The target was a helix-turn-helix DNA binding protein, and the binder was an antibody Fv.

Target sequence: MSESISERVAANVRAEAARAKLSQKHIAVALGLSQSSANRRWLGVTPINVDELYALADSFGVPVTTLLPDDTRARVKSA

Starting Fv: VH: QITLKESGPTLVKPTQTLTLTCTFSGFSVSATNFRASWIRQPPGKALEWLALILFDVIKINNPSLKSRLTVTKDTSKNQVVLTMTNMDPVDTATYYCARMLYSRNKYYWGQGTLVTVSS VL: DIQMTQSPSSLSTSVGDRVTITCRASQGIRSYFAWYQQKPGKAPKLLIYEASSLASGVASRFSGSGSGTDFTFTISSLQPEDVATYFCQQYYKYPYTFGQGTKLEIK

The predicted pose of the binder on its target:
């Protein structure tokens, strides 16, 4: 379960990059990482952490929730 | 505290080259998550997106503008620079720089600068 | 390029009235969509992003809805300070594009 979440996030990142026509090189720049380190995040081998996720969302110009799995049926209920 | 301010000439003759600067305060143009846009608006008309700047990556609208537009960063002055060659009266517009961060619900626009192209 | 078509092009109505402006994209853009307010001589102000999310500091009388190709902007009760031109924008696909605008006036 937990590892599939990281892979789903990576898949969403790849989808957003494709939509914006941005390369893995851009991902490396946005994260401040080497090409190889960025590639591991791109492929989902290394989990993308929260700080990295926000950096990518800023780079793509989208809300961070766009990069999260669509697994948010639980909602905060008001009193 | 982030502010953006456009500066440059307000009158340009046809065929001349326009150079506009966008000066950032409160944020570095050298940041690896830097994101900014150049947008223009002809009088009474729709906004037209010109360029997107993503750190080192520059995306320019349509091929005809691509041959005329250059966007660079001057990190020493904390500026983004737009250069547009072969100006024509149809390029008369208010030119804006903007920074849009939907991930953080933040947006910043410069006040704009009107550039008139006339003999 | 994705064409954004707004309707109506102008609208004149009374303070307190409900205002509805629509925008149609020429192809699906999911919810990568925003509404802006622009007053004469001023830069555009973001009101709504992601089709329905209210931007920081924007009054609750403003709202947005829609996804895909059809989007709606609503002012629940028009106020005098809402006199402006309103623009829709897609940020789904490069190049990003804007609607032609809707001029809103008070009778």
């Amino acid at each position: 379960m937990s590892e599939s979440i990281s892979e789903r996030v990576a898949a969403n990142v790849r989808a957003e990059a494709a939509r914006a026509k941005l390369s893995q090189k851009h991902i490396a720049v946005a994260l401040g990482l080497s090409q190889s380190s960025a590639n591991r995040r791109w492929l989902g081998v290394t989990p993308i952490n929260v700080d990295e996720l926000y950096a990518l969302a800023d780079s793509f110009g989208v809300p961070v929730t766009t990069l999260l799995p669509d697994d948010t049926r639980a909602r905060v209920k008001s009193a | 505290q982030i502010t953006l301010k456009e500066s440059g000439p307000t009158l340009v003759k046809p065929t001349q080259t326009l150079t506009l600067t966008c000066t950032f305060s409160g944020f570095s143009v050298s940041a690896t998550n830097f994101r900014a846009s150049w947008i223009r608006q002809p009088p009474g008309k729709a906004l037209e997106w010109l360029a997107l700047i993503l750190f080192d990556v520059i995306k320019i609208n349509n091929p005809s503008l691509k041959s005329r537009l250059t966007v660079t960063k001057d990190t020493s002055k904390n500026q983004v620079v737009l250069t547009m060659t072969n100006m024509d009266p149809v390029d008369t517009a208010t030119y804006y720089c903007a920074r849009m961060l939907y991930s953080r619900n933040k947006y910043y626009w410069g006040q704009g600068t009107l550039v008139t192209v006339s003999s | 390029d994705i064409q954004m078509t707004q309707s109506p092009s102008s609208l004149s109505t009374s303070v307190g009235d409900r205002v509805t402006i629509t925008c149609r994209a020429s192809q699906g853009i999911r919810s990568y969509f925003a509404w802006y307010q622009q007053k004469p001589g001023k830069a555009p102000k973001l009101l709504i992003y992601e089709a329905s999310s209210l931007a920081s500091g924007v009054a609750s009388r403003f709202s947005g809805s829609g996804s895909g190709t059809d989007f709606t902007f609503t002012i629940s009760s028009l106020q005098p300070e809402d006199v402006a031109t309103y623009f829709c924008q897609q940020y789904y696909k490069y190049p990003y594009t804007f609607g032609q605008g809707t001029k809103l006036e008070i009778k």

The site was largely helical. One side ran from Glu16 and Arg19 through Leu22 to His26 and Ala30. The other ran from Tyr54, Asp58 and Ser59 through the Gly61–Pro63 loop to Thr66. Binder residues carry the prefix H: (heavy chain) or L: (light chain), target residues carry none, and numbering is sequential along each chain.

In the starting design, CDR-H3 met Asp58 and the neighboring loop, H:Arg35 hydrogen-bonded to the Ser59 backbone, CDR-H2 covered Leu22, His26 and Val29, and the light chain engaged Glu16, Arg19 and Pro63. Each mutant was built on and compared with the reference, the best design up to that point. All structures and substitution effects were computed rather than measured.

## Mutant 1

H:N33P/L:Y96D was predicted to leave the Fv about as able to bind the target as before. H:Pro33 rested against Asp58, which the asparagine had only grazed, while L:Asp96 gave up the tyrosine's faint contact with Phe60. Neither original side chain appeared to contribute much, and the starting design remained the reference.

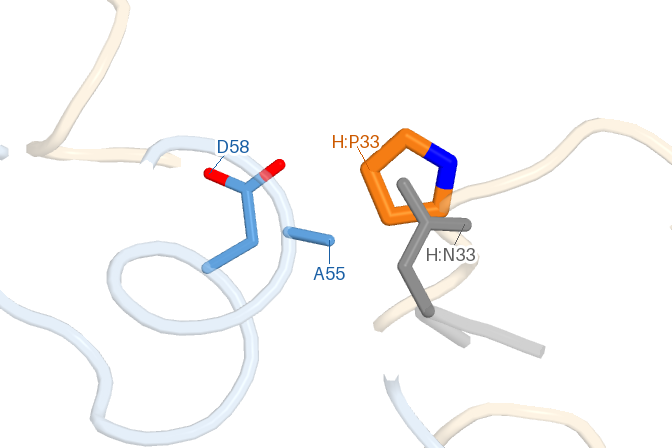
H:N33P beside Ala55 and Asp58, with the old side chain in gray, the new one in orange and target residues in blue. In every panel, a dashed line is a polar contact in that particular model; the description keeps to bonds found in a majority of the models.

## Mutant 2

Our calculations indicated that H:S103Y/L:Y32R disfavored complex formation. H:Ser103 had hydrogen-bonded to Asp58 and, backbone to backbone, to Val62. L:Tyr32 had bonded to Glu16 and lain against Arg19 and Thr66. The mutant could not be placed reliably on the target. Crowding by the larger H:Tyr103 and repulsion between L:Arg32 and Arg19 were both plausible causes.

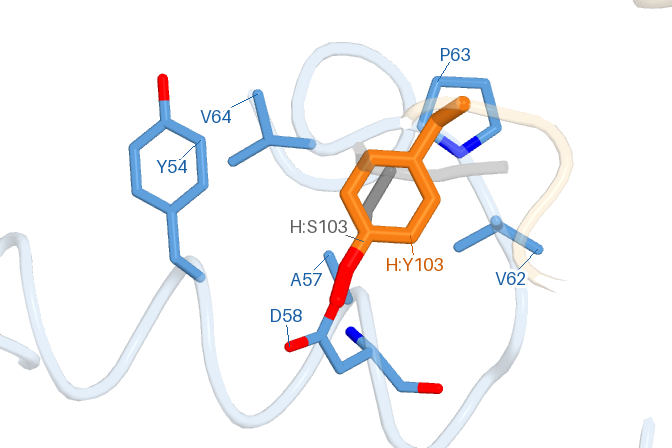
H:S103Y among Asp58, Val62 and Pro63.

## Mutant 3

The H:A31S/H:R104L mutant showed poorer predicted binding. H:Ala31 had made no lasting contact, whereas H:Arg104 had leaned on Tyr54 and formed a salt bridge with Asp58. Leucine lacks arginine's reach and charge, making it the likelier cause, but the substitutions were not separated and the mutant's binding geometry was uncertain.

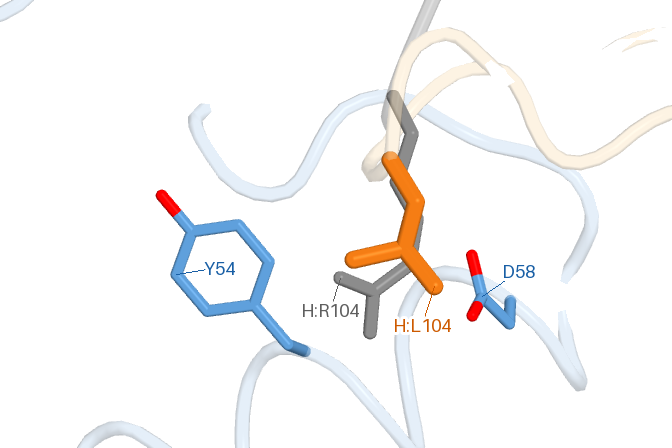
H:R104L next to Tyr54 and Asp58.

## Mutant 4

With H:I60R/H:L101S, the modelled grip on the target tightened. H:Ile60 had not engaged the target, but the longer arginine reached the Lys21 backbone with a hydrogen bond. H:Ser101 bonded to Asp58, offering the carboxylate a hydroxyl where leucine had only brushed it. H:Ile58 also settled against Leu22, although H:Ser103 and H:Arg104 lost some packing. Either new bond could have helped, and the double mutant became the reference.

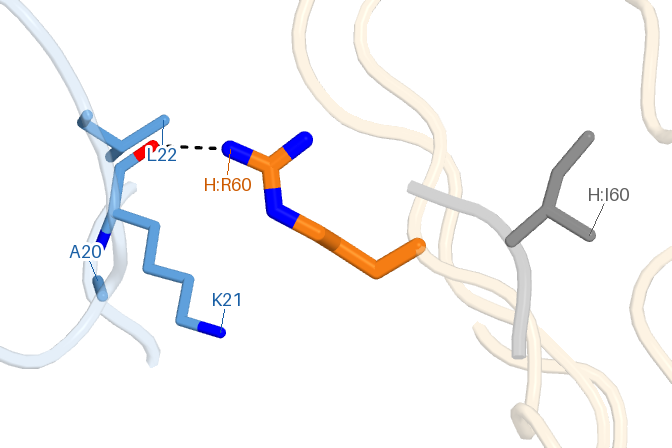
H:I60R near Ala20, Lys21 and Leu22.

## Mutant 5

H:S101W/L:Y91R was expected to leave binding essentially as it was. H:Trp101 lost the serine's bond to Asp58, and L:Arg91 traded a backbone hydrogen bond to Arg19 for glancing contacts with Arg19 and Gly61. The H:Arg104 salt bridge disappeared too. The contacts did not explain why these losses cost so little, and the reference was kept.

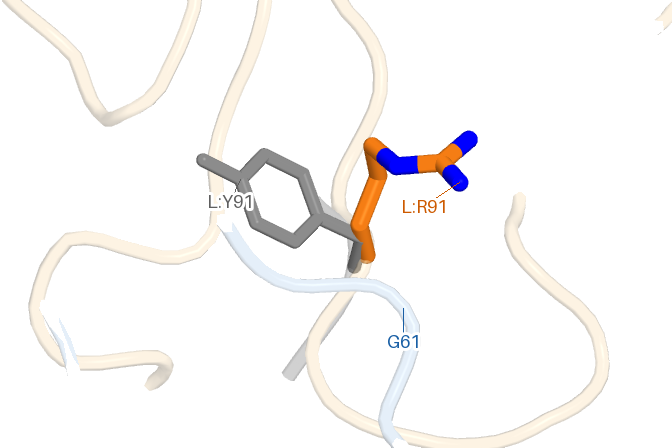
L:Y91R beside Gly61.

## Mutant 6

By our calculations, H:T32N/L:Y32H favored complex formation. H:Asn32 lost the threonine's hydrogen bond to the Ala30 backbone and only skimmed that region. L:His32 no longer lay against Glu16, but kept the hydrogen bond to it and the packing with Arg19, Val62 and Thr66. Nearby, L:Glu50 gained a bond to Thr66. The smaller polar ring may have fitted better here, though its effect was not isolated. Both substitutions were carried forward.

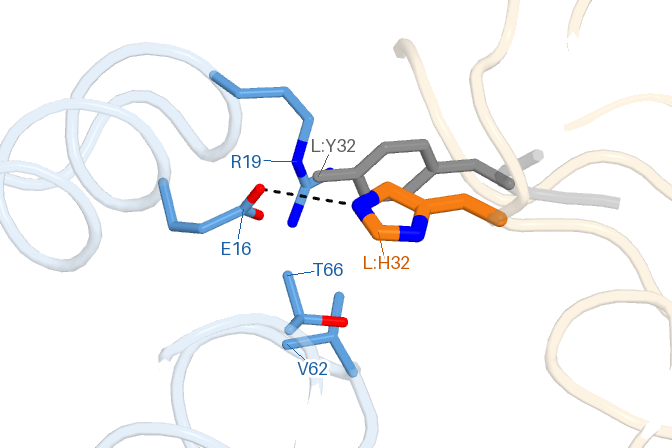
L:Y32H among Glu16, Arg19, Val62 and Thr66.

## Mutant 7

The H:L54W/L:H32Y mutant showed far poorer binding in the prediction. H:Trp54 kept the leucine's contacts with Leu22 and Ser59, reached His26 and added hydrogen bonding to Ser59. The restored L:Tyr32 still bonded to Glu16 but lost touch with Thr66, and a salt bridge between L:Arg30 and Glu16 broke. Disturbance around Glu16 may have outweighed the tryptophan's added contacts, although the size of the drop was hard to explain.

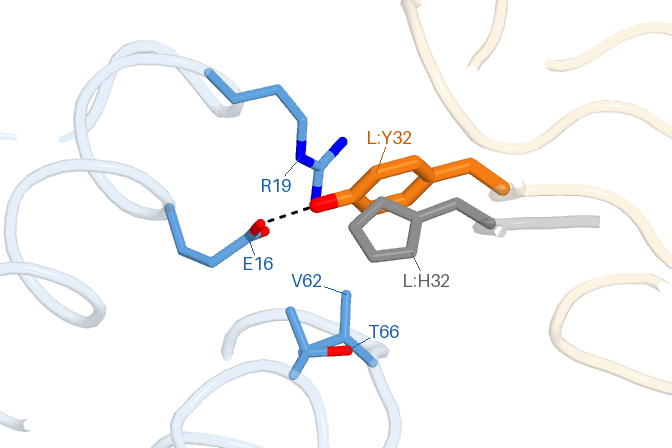
L:H32Y with Glu16, Arg19, Val62 and Thr66.

## Mutant 8

With H:V57I/H:S103R, the computed grip loosened sharply. H:Val57 had had no stable partner on the target, while H:Ser103 had bonded to Asp58. No dependable arrangement of the complex emerged. Together with mutant 2, this suggested that H:103 had little room for a large side chain, even one whose charge complemented Asp58.

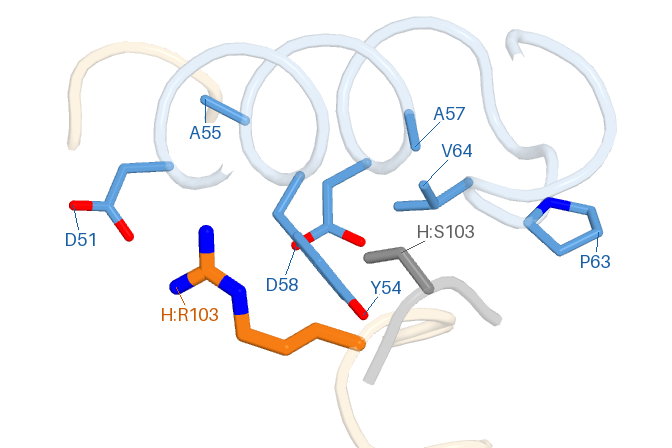
H:S103R near Tyr54, Asp58, Pro63 and Val64.

## Mutant 9

H:N32L was predicted to leave the Fv less able to bind. The asparagine had lightly touched Val29, Ala30 and Gly32, and leucine grazed only Val29 and Gly32, while H:Asn33 gained contact with Ala55. This lightly engaged position probably suited polar threonine or asparagine better than a hydrophobic side chain with little surface to bury against.

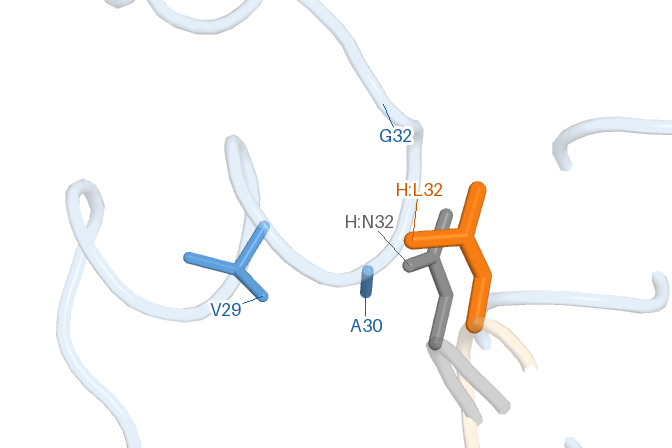
H:N32L beside Val29, Ala30 and Gly32.

## Mutant 10

Our calculations indicated that H:L54W/H:V57D favored the complex. H:Trp54 extended the leucine's coverage of Leu22 and Ser59 to His26 and hydrogen-bonded to the Ser59 backbone, as a broad ring with an NH donor can. H:Asp57, like the valine, made no persistent contact. H:Asn32 gained a bond to the Ala30 backbone, whereas H:Ser101, H:Ser103 and H:Arg104 lost their polar links to Asp58.

The contacts pointed to the tryptophan, but an indirect contribution from the aspartate remained possible, and the contrast with mutant 7 showed that the accompanying substitution mattered. This mutant became the reference.

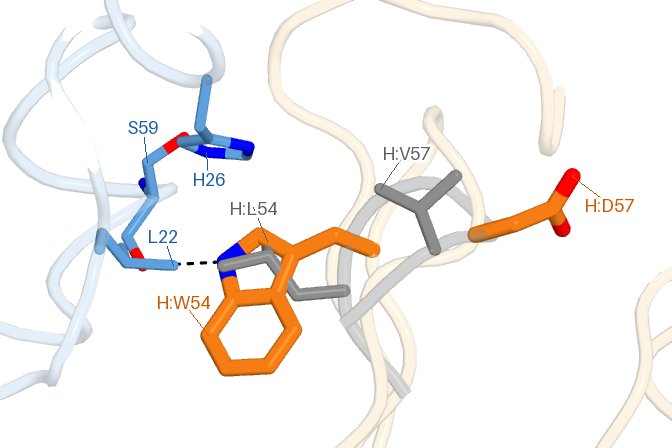
H:L54W/H:V57D with Leu22, His26 and Ser59.

## Mutant 11

The H:Y102F mutant showed better predicted binding. Phenylalanine stayed against Gly61, Val62 and Pro63, giving up the tyrosine's contact with Ala57 and its hydrogen bonds to Asp58 and the Gly61 backbone. Meanwhile H:Ser101 regained Asp58, and H:Ser103 met Val64 and bonded to its backbone. Removing the hydroxyl apparently let CDR-H3 settle more favorably while preserving the ring's packing. The substitution joined the reference.

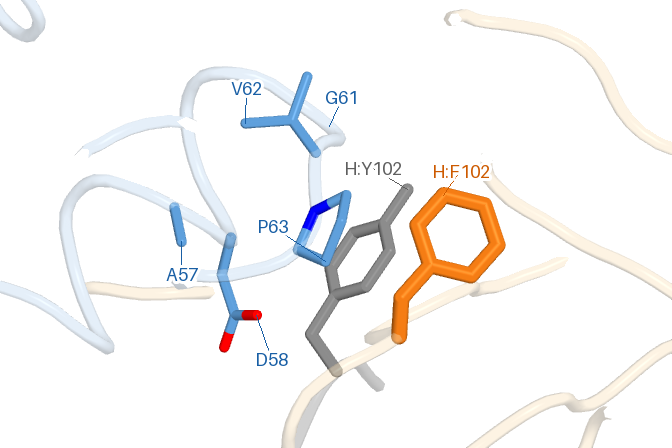
H:Y102F near Asp58, Gly61, Val62 and Pro63.

## Mutant 12

With H:R35S/H:D56Y, the predicted hold on the target loosened greatly. H:Arg35 had lain against Ser59 and bonded to its backbone, and H:Asp56 had touched and hydrogen-bonded to His26. The mutant gave no trustworthy bound structure. Serine was probably too short to replace arginine, and tyrosine may have been too bulky beside His26, but the blame could not be divided.

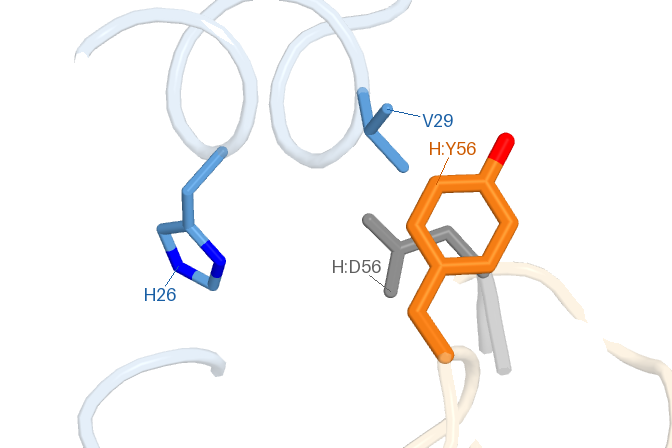
H:D56Y beside His26 and Val29.

## Mutant 13

H:F102G was expected to leave the Fv less able to bind. Glycine made a backbone hydrogen bond to Asp58 but lost the ring's contacts across Gly61, Val62 and Pro63. H:Arg35 and H:Met100 picked up contact with Gly61, yet H:Ser103 released Val64 and H:Arg104 left Tyr54. The ring therefore seemed both to cover the target loop and to position its own neighbors.

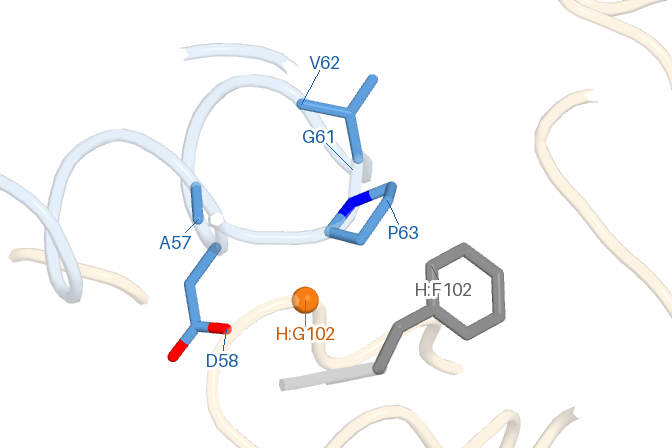
H:F102G with Asp58 and the Gly61–Pro63 loop.

## Mutant 14

In our calculations, H:W54Y/H:R60L strongly disfavored complex formation. H:Tyr54 still covered Leu22 and His26 but bonded to the backbone of Ala20 instead of Ser59. H:Leu60 touched Lys21 without the arginine's hydrogen bond. CDR-H3 also lost contacts with Val64 and Tyr54, though H:Ser103 regained Asp58. The original bonds to the target backbone may have held the Fv in register, with neither tested alone.

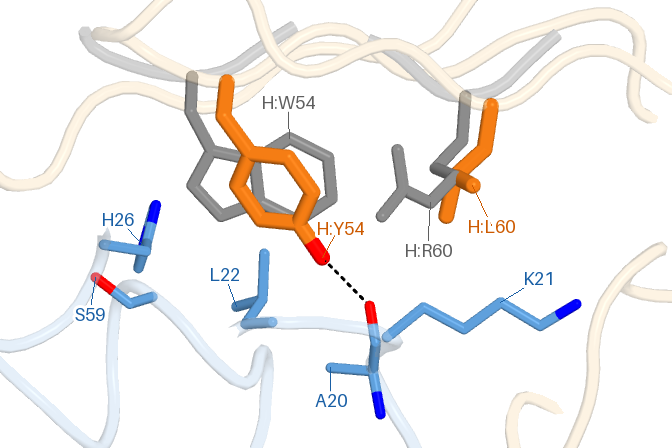
H:W54Y/H:R60L among Ala20, Lys21, Leu22, His26 and Ser59.

## Mutant 15

The H:R99G mutant showed much poorer computed binding. H:Arg99 had made only marginal contact with Asp58, and the mutant's placement was unreliable, so direct contacts did not explain the result. At the base of CDR-H3, arginine may have supported the loop's shape or supplied useful charge near Asp58, neither of which flexible, neutral glycine would do.

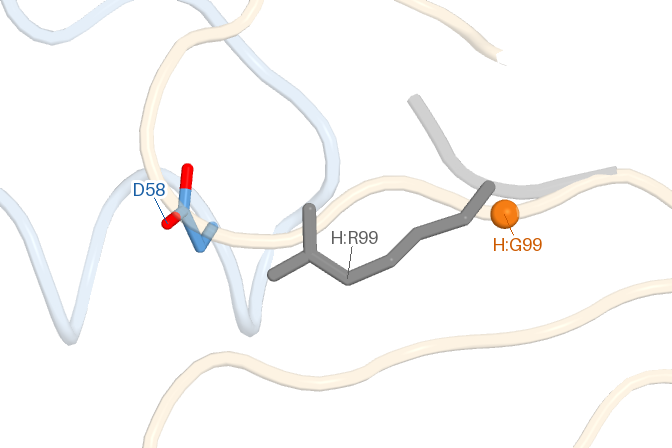
H:R99G near Asp58, with the mutant superimposed on the reference pose.

## Mutant 16

With L:R30G/L:Y92D, the modelled grip loosened. L:Gly30 removed a positive charge close to Arg19, but also the salt bridge to Glu16. L:Asp92 kept its backbone hydrogen bond to Arg19 and lost the tyrosine's packing there, while CDR-H3 contacts with Asp58 and Val64 shifted or vanished. A better charge match to Arg19 seemed insufficient to offset these losses, and the reference stood.

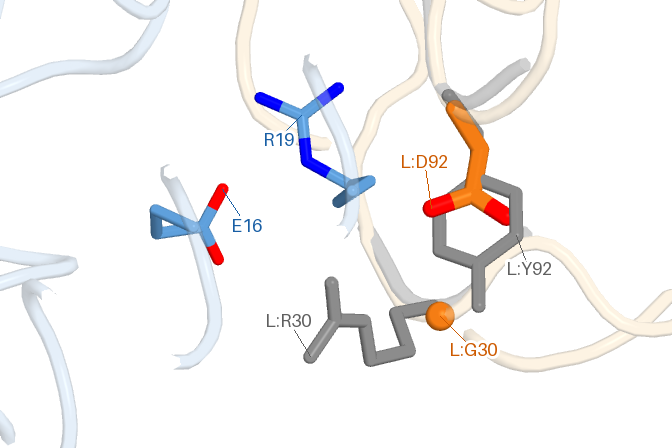
L:R30G/L:Y92D beside Glu16 and Arg19.

## Final design

The best design was mutant 11, which carried H:T32N/H:L54W/H:V57D/H:I60R/H:L101S/H:Y102F/L:Y32H. It was predicted to bind far better than the starting Fv, with a confidently modelled interface.

Final Fv: VH: QITLKESGPTLVKPTQTLTLTCTFSGFSVSANNFRASWIRQPPGKALEWLALIWFDDIKRNNPSLKSRLTVTKDTSKNQVVLTMTNMDPVDTATYYCARMSFSRNKYYWGQGTLVTVSS VL: DIQMTQSPSSLSTSVGDRVTITCRASQGIRSHFAWYQQKPGKAPKLLIYEASSLASGVASRFSGSGSGTDFTFTISSLQPEDVATYFCQQYYKYPYTFGQGTKLEIK

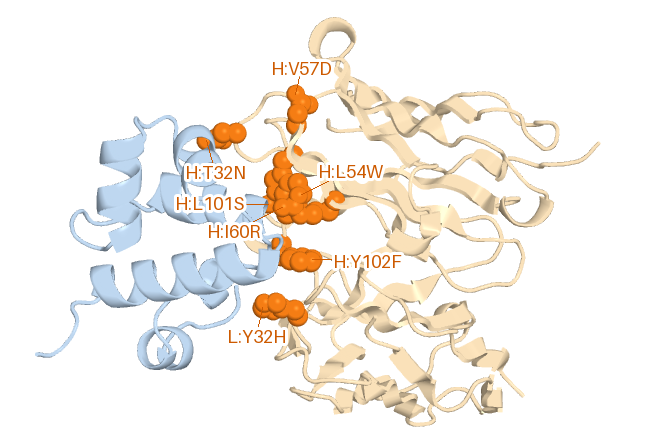
The final complex, with the target in pale blue, the binder in pale orange and side chains that differ from the start as orange spheres.

## What the target wanted

The predictions favored rings over the target's packing surfaces: phenylalanine at H:102 on Gly61–Pro63, and tryptophan at H:54, accompanied by H:Asp57, on Leu22 and His26. Around these, they favored the long donors H:Arg35 and H:Arg60 reaching the backbone of Ser59 and Lys21, H:Asp56 at His26, and a polar residue at H:32. Near Asp58, the preferred CDR-H3 had small serines at H:101 and H:103 and arginines at H:99 and H:104, although individual bonds to Asp58 came and went. At Glu16 and Arg19, the favored set was L:Arg30 for the salt bridge, L:His32 as a compact polar ring, and L:Tyr92 for packing.

Single substitutions argued against glycine at H:99 or H:102, the tyrosine hydroxyl at H:102, and leucine at H:32. Paired substitutions argued, less certainly, against bulk at H:103 or H:56, larger residues at L:32, and replacing the interface arginines with shorter, uncharged side chains.